# Side-chain swaps in a minibinder against an insect FABP-like protein

The target is an FABP-like protein from Endopterygota, a relative of the fatty acid-binding proteins. The site takes in a helical region and the neighbouring loops and strands. All structures and binding outcomes here come from computation, not measurement.

Target sequence: MSKLVGTYVHEKSENLDQYYSALGVPYIARKMMSFTSPKLTITNDGDTWTITTSTKLRTLKLEFKLGEEYDEDMPGGTLKSTTTVENDSKLVTVSIGPENTKIIRTYEATDDGCVLTLKHDKTGTEGKRYFKKA

Starting binder, 94 residues: GEEFEELTEEEIELLERFVDQFEEDDEEEGVSPEDFEKFLDILKKILKDKKVKGLSEEDLKAIEKFLDWIASGDGIMPKSAIKALKKVVKLLKQ

Folding the sequences together gives this model.
Amino acid sequence: MSKLVGTYVHEKSENLDQYYSALGVPYIARKMMSFTSPKLTITNDGDTWTITTSTKLRTLKLEFKLGEEYDEDMPGGTLKSTTTVENDSKLVTVSIGPENTKIIRTYEATDDGCVLTLKHDKTGTEGKRYFKKA
Amino acid sequence: GEEFEELTEEEIELLERFVDQFEEDDEEEGVSPEDFEKFLDILKKILKDKKVKGLSEEDLKAIEKFLDWIASGDGIMPKSAIKALKKVVKLLKQ
């Protein structure tokens, strides 16, 4: 069983404003996003993984199989995404979106939580969300 | 009394202020959590009521995707949502 499986509550963020700015997100939208505090639920059954993100606004569910490219319908467009596991505690999703925008998302288990790292490949800009086990 | 789902003048002005900032990328005016909550309530009313004449299903989907994007914090901003919100402001002020 992966160390990532569990339910997590958002604790803090680091450098997300710069990450979103690198993606061209306007200031007002970045401020709106700073007011959100997602709950993260990760489950796994064989090669099938589910990541559920919940806020007061919405619950979003993502389901995928390791190593298989899938269409990830995101609000700003469909991403071509592939998720792999690097070890017991780490998932890496590489996504290609509109205009060849490449985004790398890494979920990594820690002793008491999970860290989501968001990276814009072209600029190298990273942002992080720190989660604590619920 | 009536079951009232129409936007007030104050709500329309708030929506317009947010929408204008999306295109100007103006950092001069701060965004309070209270104003953000009001903005979200306005969007929810628009989606629930569907009474804004002239909005297409595609416009409504674009607004819903905007809410999904804000909630997820992931991915690429839905530019179509900004266009849909500008259309809402225009329709409400005519």
């Amino acid at each position: 069983m992966s160390k990532l499986v569990g339910t997590y509550v958002h604790e803090k963020s680091e450098n997300l404003d710069q990450y979103y700015s690198a993606l061209g997100v306007p200031y007002i939208a970045r401020k709106m996003m700073s007011f959100t505090s997602p709950k993260l639920t990760i489950t796994n059954d064989g090669d099938t993984w589910t990541i559920t993100t919940s806020t007061k606004l919405r619950t979003l569910k993502l389901e995928f199989k390791l190593g298989e490219e899938y269409d990830e319908d995101m609000p700003g467009g469909t991403l071509k995404s592939t998720t792999t596991v690097e070890n017991d505690s780490k998932l890496v999703t590489v996504s290609i979106g509109p205009e060849n925008t490449k985004i790398i998302r890494t979920y990594e288990a820690t002793d008491d939580g999970c860290v989501l790292t968001l990276k814009h490949d072209k600029t190298g800009t990273e942002g992080k969300r720190y989660f604590k086990k619920a | 009394g009536e079951e009232f789902e129409e936007l007030t003048e104050e709500e329309i002005e708030l929506l317009e202020r947010f929408v204008d900032q999306f295109e100007e990328d103006d950092e001069e005016e701060g965004v309070s959590p209270e104003d953000f909550e009001k903005f979200l309530d306005i969007l929810k009313k628009i989606l629930k009521d569907k009474k804004v004449k002239g909005l297409s299903e595609e416009d409504l989907k674009a607004i819903e995707k905007f809410l999904d994007w804000i909630a997820s914090g992931d991915g690429i901003m839905p530019k179509s949502a900004i266009k849909a919100l500008k259309k809402v402001v225009k329709l409400l002020k005519q």

Swaps are always in the binder. Each step is compared with the parent, the best design so far.

## E27N/F36Y

With E27N/F36Y, predicted affinity holds, and the parent stays. The tyrosine keeps the phenylalanine's packing on target M32 and F35, and its hydroxyl hydrogen-bonds to target T36. In a binder loop, neutral N27 gives up the salt bridge to target R30 and contact with target Y27. Gain and loss may cancel, or both may matter little.

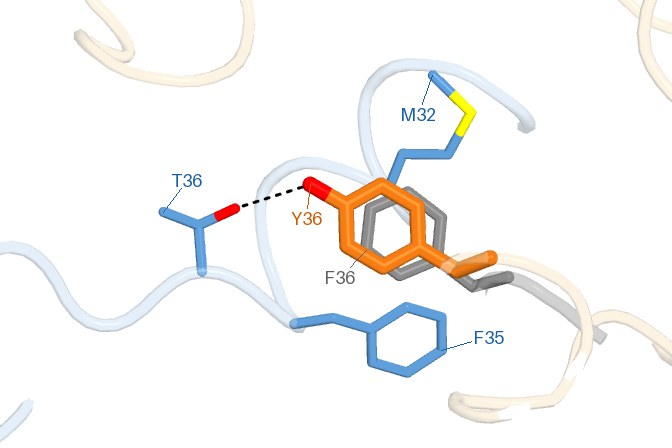
F36Y beside target M32, F35 and T36, with the old side chain gray, the new one orange and target residues blue. The close-ups each come from a single predicted structure, whose polar contacts are dashed; the text counts only contacts that most of the models share.

## I70Q/G73I

For I70Q/G73I, we'd expect binding on par with the parent's, so neither swap is kept. In binder helix 3, position 70 trades hydrophobic packing on target M32 and L57 for a backbone hydrogen bond to target T36. Loop position 73 loses its backbone bond to target Y20 but packs on target P38, L116 and R129, which may compensate.

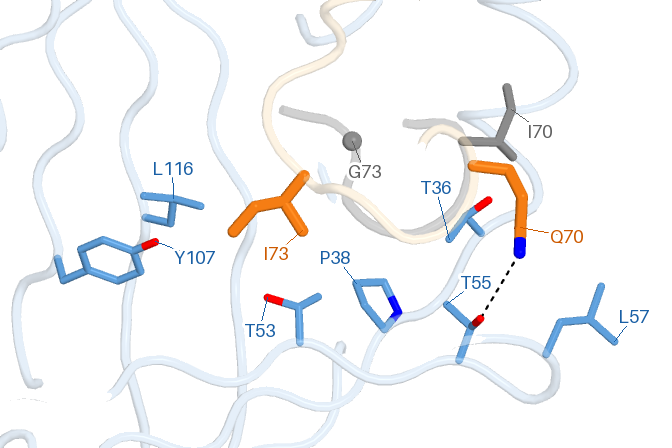
G73I and I70Q among target residues including T36, P38, L57 and L116.

## D25A/D68E

The short version for D25A/D68E: no predicted change in binding, and no new parent. Alanine cannot make the hydrogen bond from binder D25 to the backbone of target Y27. The longer E68 rests against target R58 and P75, losing the R58 salt bridge and contact with target L60. Neither polar link appears essential.

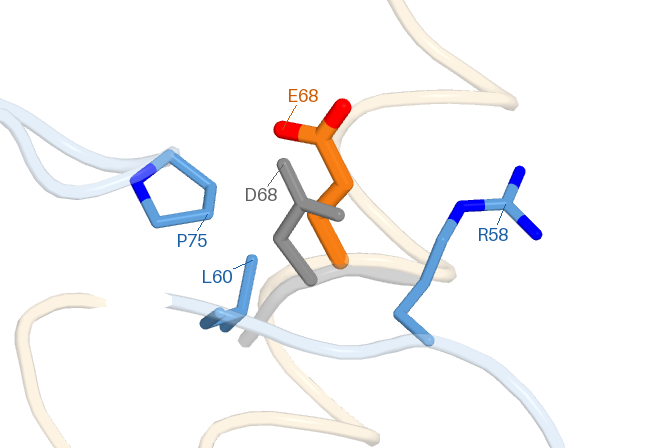
D68E with target R58, L60 and P75.

## P33E/I76F

P33E/I76F is predicted to strengthen the interaction and becomes the parent. In binder helix 2, E33 lies against target F35 just as the proline does. Loop position 76 keeps its backbone bond to target G76 and its contact with target T101, while the ring also reaches target L23, L79, G97, P98 and I103. Filling this largely nonpolar pocket is a plausible cause, though the swaps are not tested separately.

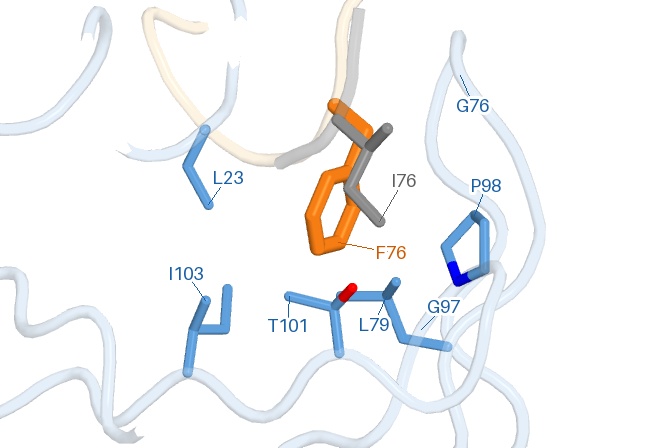
I76F among target L23, G76, L79, G97, P98, T101 and I103.

## F66Y/G73A

Modelled target engagement falls with F66Y/G73A, and the pair is dropped. Binder Y66 in helix 3 still touches target M32, and binder A73 retains the backbone bond to target Y20. Binder F22 loses target P26, but otherwise the contacts offer little explanation.

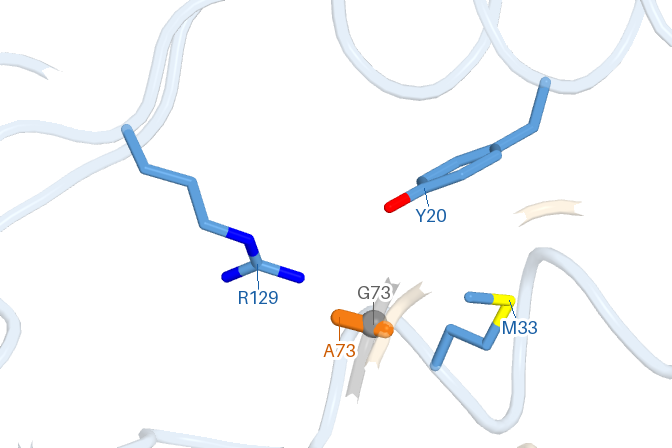
G73A with target Y20, M33 and R129.

## E33D/D74N

Next is E33D/D74N, for which computed binding holds and the parent is unchanged. The shorter binder D33 still meets target F35. Loop residue N74 stays against target M74 and loses the salt bridge to target R105, but also removes a negative charge from beside target E72. The lost attraction and relieved repulsion may balance.

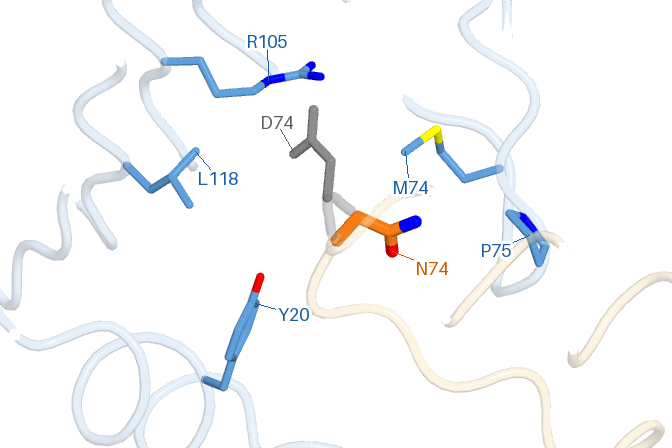
D74N with target Y20, M74, P75, R105 and L118.

## F36A/E64D

As a result of F36A/E64D, predicted affinity rises sharply, making this the new parent. Binder A36 keeps target F35 but lets go of target M32, which binder L40 now touches. In helix 3, the shorter D64 retains the salt bridge to target R58 and adds a backbone hydrogen bond with it, while binder L67 gains target L57. Less bulk at 36 may let the helices settle against the target, but either swap could be responsible.

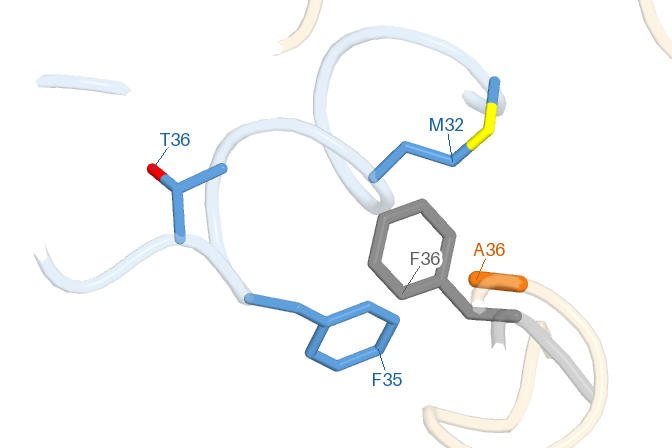
F36A with target M32, F35 and T36.

## L67F/F76L

We'd expect L67F/F76L to bind more weakly than the parent, so it is set aside. In binder helix 3, F67 keeps target R58 but loses target L57. Binder L76 still touches target G76, L79 and P98, yet falls short of T101 and I103. Leucine may underfill the pocket, although binder F22 also slips off target P26 and M32.

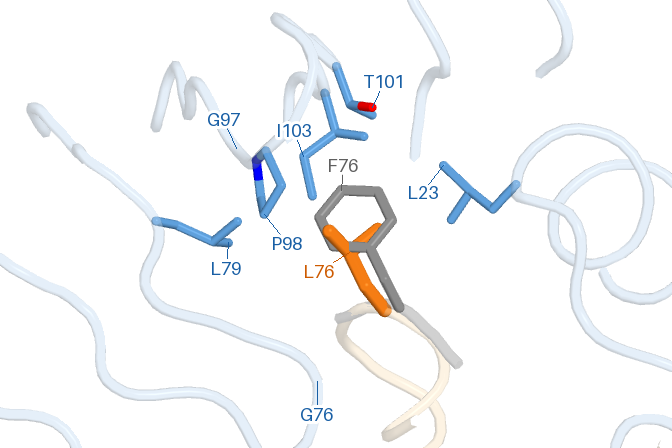
F76L with target residues including L79, P98, T101 and I103.

## D25N/E27P

For D25N/E27P, predicted binding is about the same, and the parent stands. Binder N25 loses packing on target P26 and the hydrogen bond to the backbone of target Y27. Binder P27 rests on that tyrosine but has no charge to pair with target R30. These loop acids again look dispensable, though a new salt bridge from binder E37 to target K56 may mask a cost.

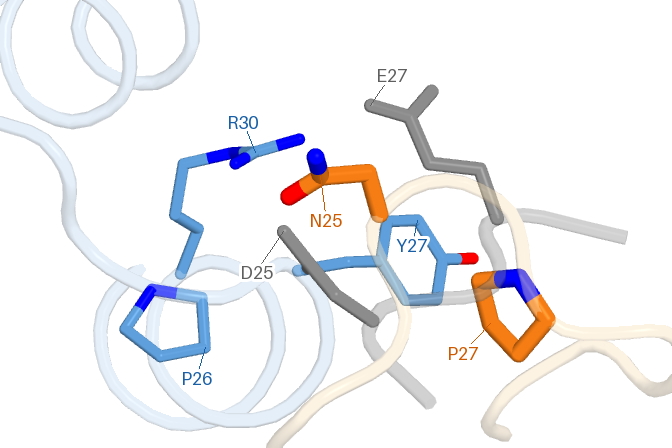
E27P and D25N with target P26, Y27 and R30.

## F18E/E27D

F18E/E27D weakens the modelled interaction and is not carried forward. In binder helix 1, F18 covers target I28 and M32, whereas E18 reaches only M32 and puts a charge by a nonpolar surface. Binder D27 loses the salt bridge to target R30 and only grazes target Y27. Earlier variants tolerate losing that bridge, so position 18 is the likelier cause.

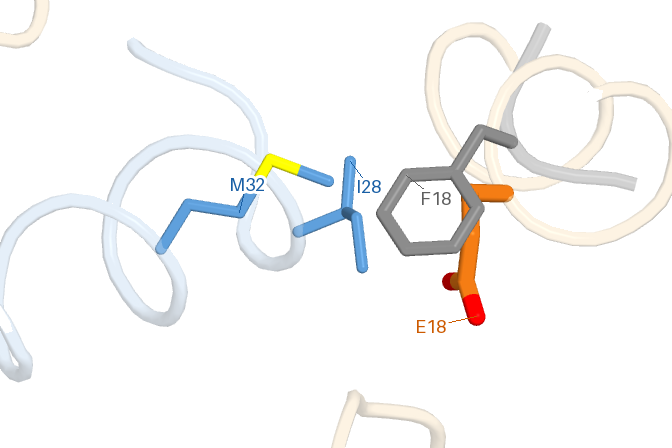
F18E with target I28 and M32.

## E29P/D74F

The predicted effect of E29P/D74F is neutral, leaving the parent in place. Binder loop position 29 makes no lasting target contact as either residue. Binder F74 replaces the salt bridge to target R105 with packing against R105, L79 and I103, and keeps target M74. This mixed charged and nonpolar patch seems to accept either chemistry.

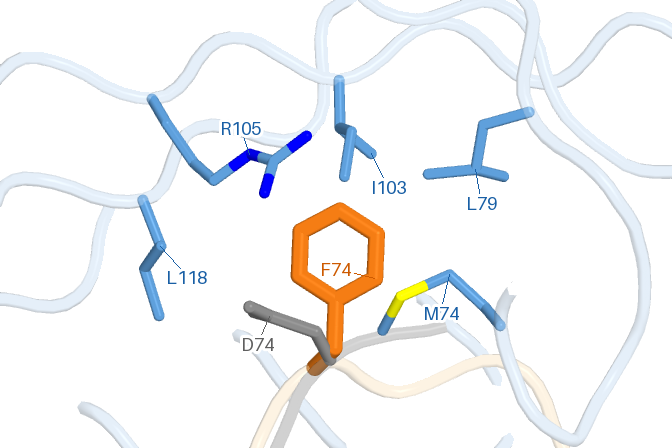
D74F with target M74, L79, I103, R105 and L118.

## F18I/F39K

With F18I/F39K, computed binding worsens, and both swaps are discarded. Binder I18 is hydrophobic, but its branched side chain touches target M32 and misses I28. In helix 2, K39 still meets target M32, now with a charged chain in place of a ring. Binder F22 also loses that methionine. Either swap could leave this nonpolar patch less well covered.

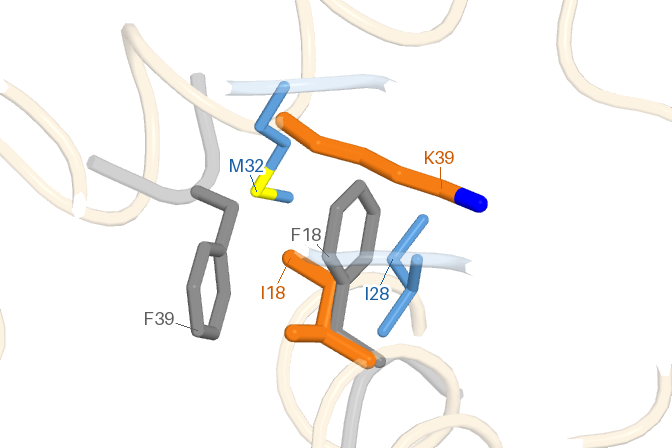
F18I and F39K with target I28 and M32.

## F18G/G75D

F18G/G75D lowers predicted affinity, so the parent stays. Glycine strips away the packing at binder position 18 and may loosen helix 1. In the loop, binder G75 only brushes the target, while D75 hydrogen-bonds to target Y19 and meets target L23, I103 and H120. Those contacts either fail to repay the loss or carry their own cost in burying a charge.

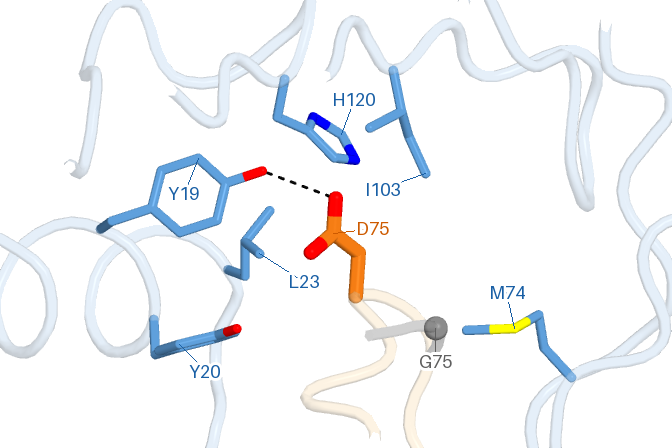
G75D with target residues including Y19, L23, I103 and H120.

## F18L/M77F

For F18L/M77F, we'd expect stronger binding, and it takes over as parent. Unlike the other replacements at 18, leucine keeps both target I28 and M32. In the binder loop, M77 touches only target P26, whereas F77 spreads across V25, P26 and A29. Binder W69 also gains target Y20. The broader hydrophobic cover at 77 may explain the gain, though leucine could contribute.

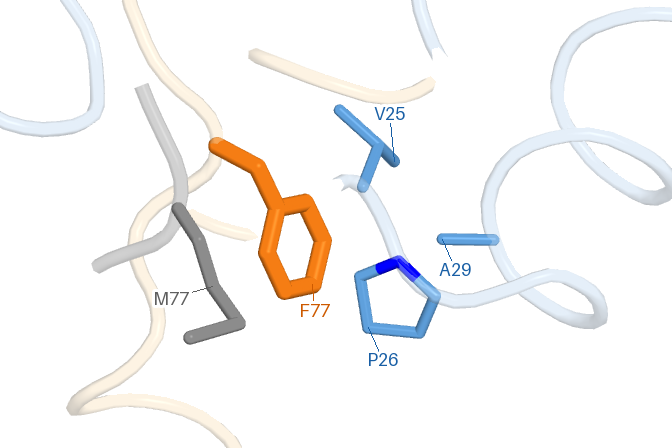
M77F with target V25, P26 and A29.

## S32T/F77A

S32T/F77A is predicted to bind less well and is not kept. Binder loop position 32 only skims target F35 as serine or threonine. Alanine at 77 gives up target V25, P26 and A29, and binder W69 loses target Y20. This undoes the packing just gained, supporting the inference that the ring at 77 matters.

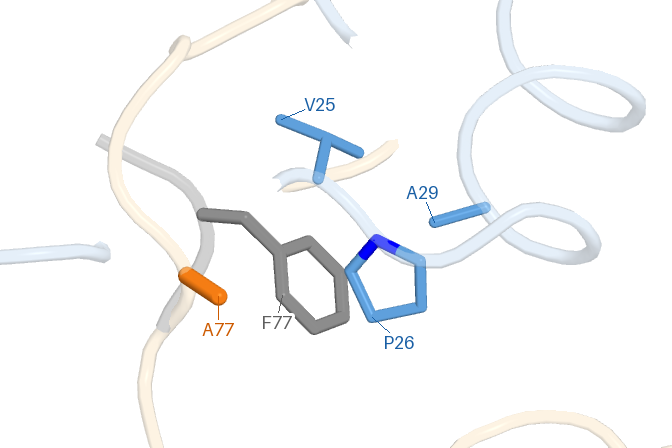
F77A with target V25, P26 and A29.

## D64S/W69F

D64S/W69F leaves the predicted interaction about where it is, and the parent remains. Binder S64 keeps the backbone bond to target R58 and replaces the salt bridge with a hydrogen bond, suggesting that charge is optional here. Also in helix 3, the smaller F69 loses target A29 but preserves the tryptophan's packing on target Y20, V25, M33 and P75.

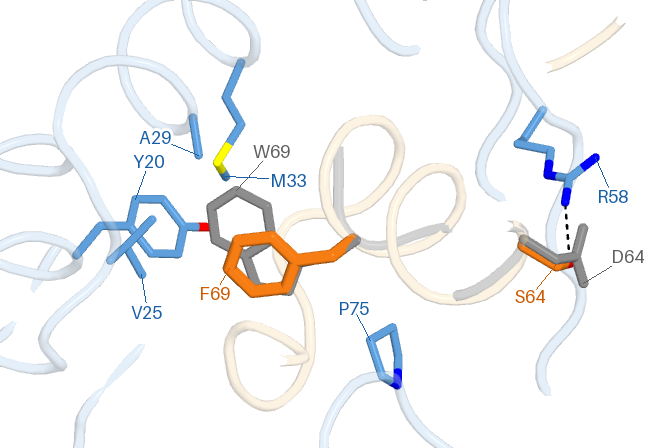
W69F and D64S with target Y20, V25, A29, M33, R58 and P75.

## V31L/A36M

Modelled engagement declines with V31L/A36M, so the pair is dropped. Binder loop residue L31 adds target M32 and F35 to the valine's I28 and K31. Binder M36 also reaches target M32, while binder L18 loses target I28. More contact is not always better: the larger side chains may crowd this surface, consistent with the earlier gain when position 36 shrinks.

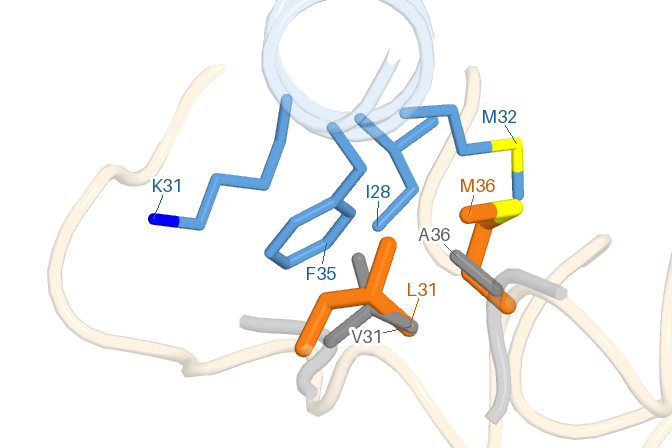
V31L and A36M with target I28, K31, M32 and F35.

## D41E/Q94N

For D41E/Q94N, computed binding holds and the parent is retained. Binder position 41 in helix 2 and position 94 at the chain's end make no persistent target contact before or after. Both swaps preserve their chemistry, so little effect is unsurprising.

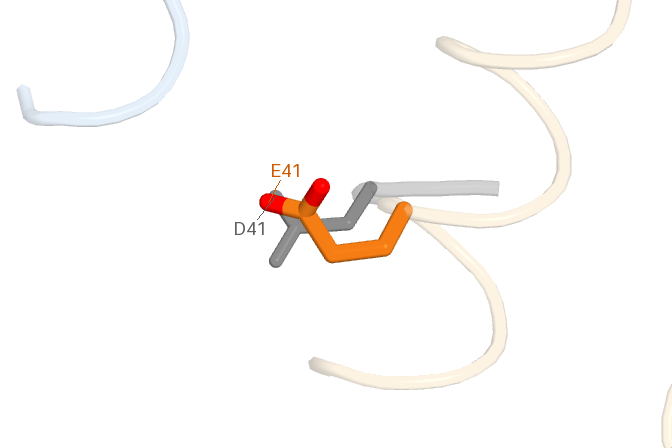
D41E, with no target residue near enough to draw.

## F22I/L67I

Under F22I/L67I, predicted affinity again holds, and neither swap is adopted. In binder helix 1, I22 keeps target P26 and I28 but loses A29. Binder I67 keeps target R58 but loses L57. Binder L18 also leaves target I28, so that contact alone cannot decide the outcome. New packing on target M32 by binder A36 and F66 may compensate.

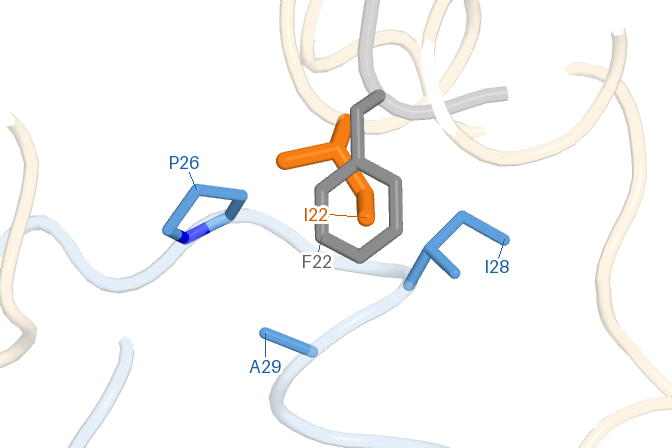
F22I with target P26, I28 and A29.

## Final design

The best design is the parent formed by F18L/M77F, carrying F18L/P33E/F36A/E64D/I76F/M77F in all. It is predicted to bind far better than the start, with a confidently modelled interface.

Final binder: GEEFEELTEEEIELLERLVDQFEEDDEEEGVSEEDAEKFLDILKKILKDKKVKGLSEEDLKAIDKFLDWIASGDGFFPKSAIKALKKVVKLLKQ

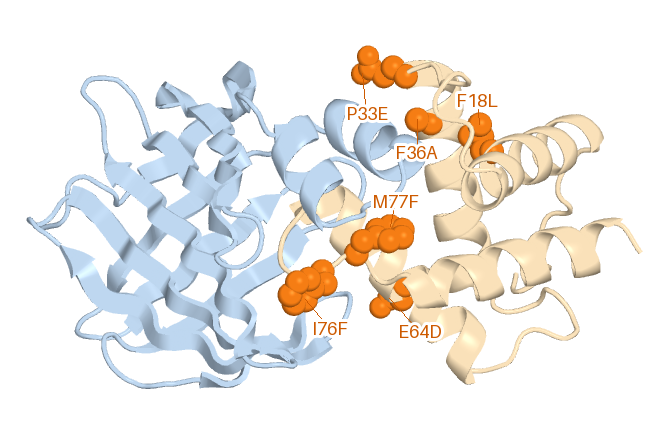
The final complex, with the target pale blue, the binder pale orange and side chains that differ from the start as orange spheres.

## What this target wants

The predictions favor well-fitted hydrophobic cover, with the caveat that every swap is tested in a pair. They prefer phenylalanine at binder 76, in the pocket by target L79 and I103, and at binder 77, across target V25, P26 and A29. Binder 18 does best as leucine or phenylalanine against target I28 and M32. Nearby, 22 accepts phenylalanine or isoleucine, and 69 accepts either tryptophan or phenylalanine.

The favored design keeps binder 36 small and puts a short polar residue at 64, aspartate or serine, next to target R58. The acids at binder 25, 27, 68 and 74 appear replaceable, despite their hydrogen bonds and salt bridges.

The predictions argue against shrinking the rings at 76 and 77, placing glutamate, glycine or isoleucine at 18, and enlarging 31 and 36 together. F66Y/G73A and variants containing F39K or L67F also fare worse, though the blame there is uncertain.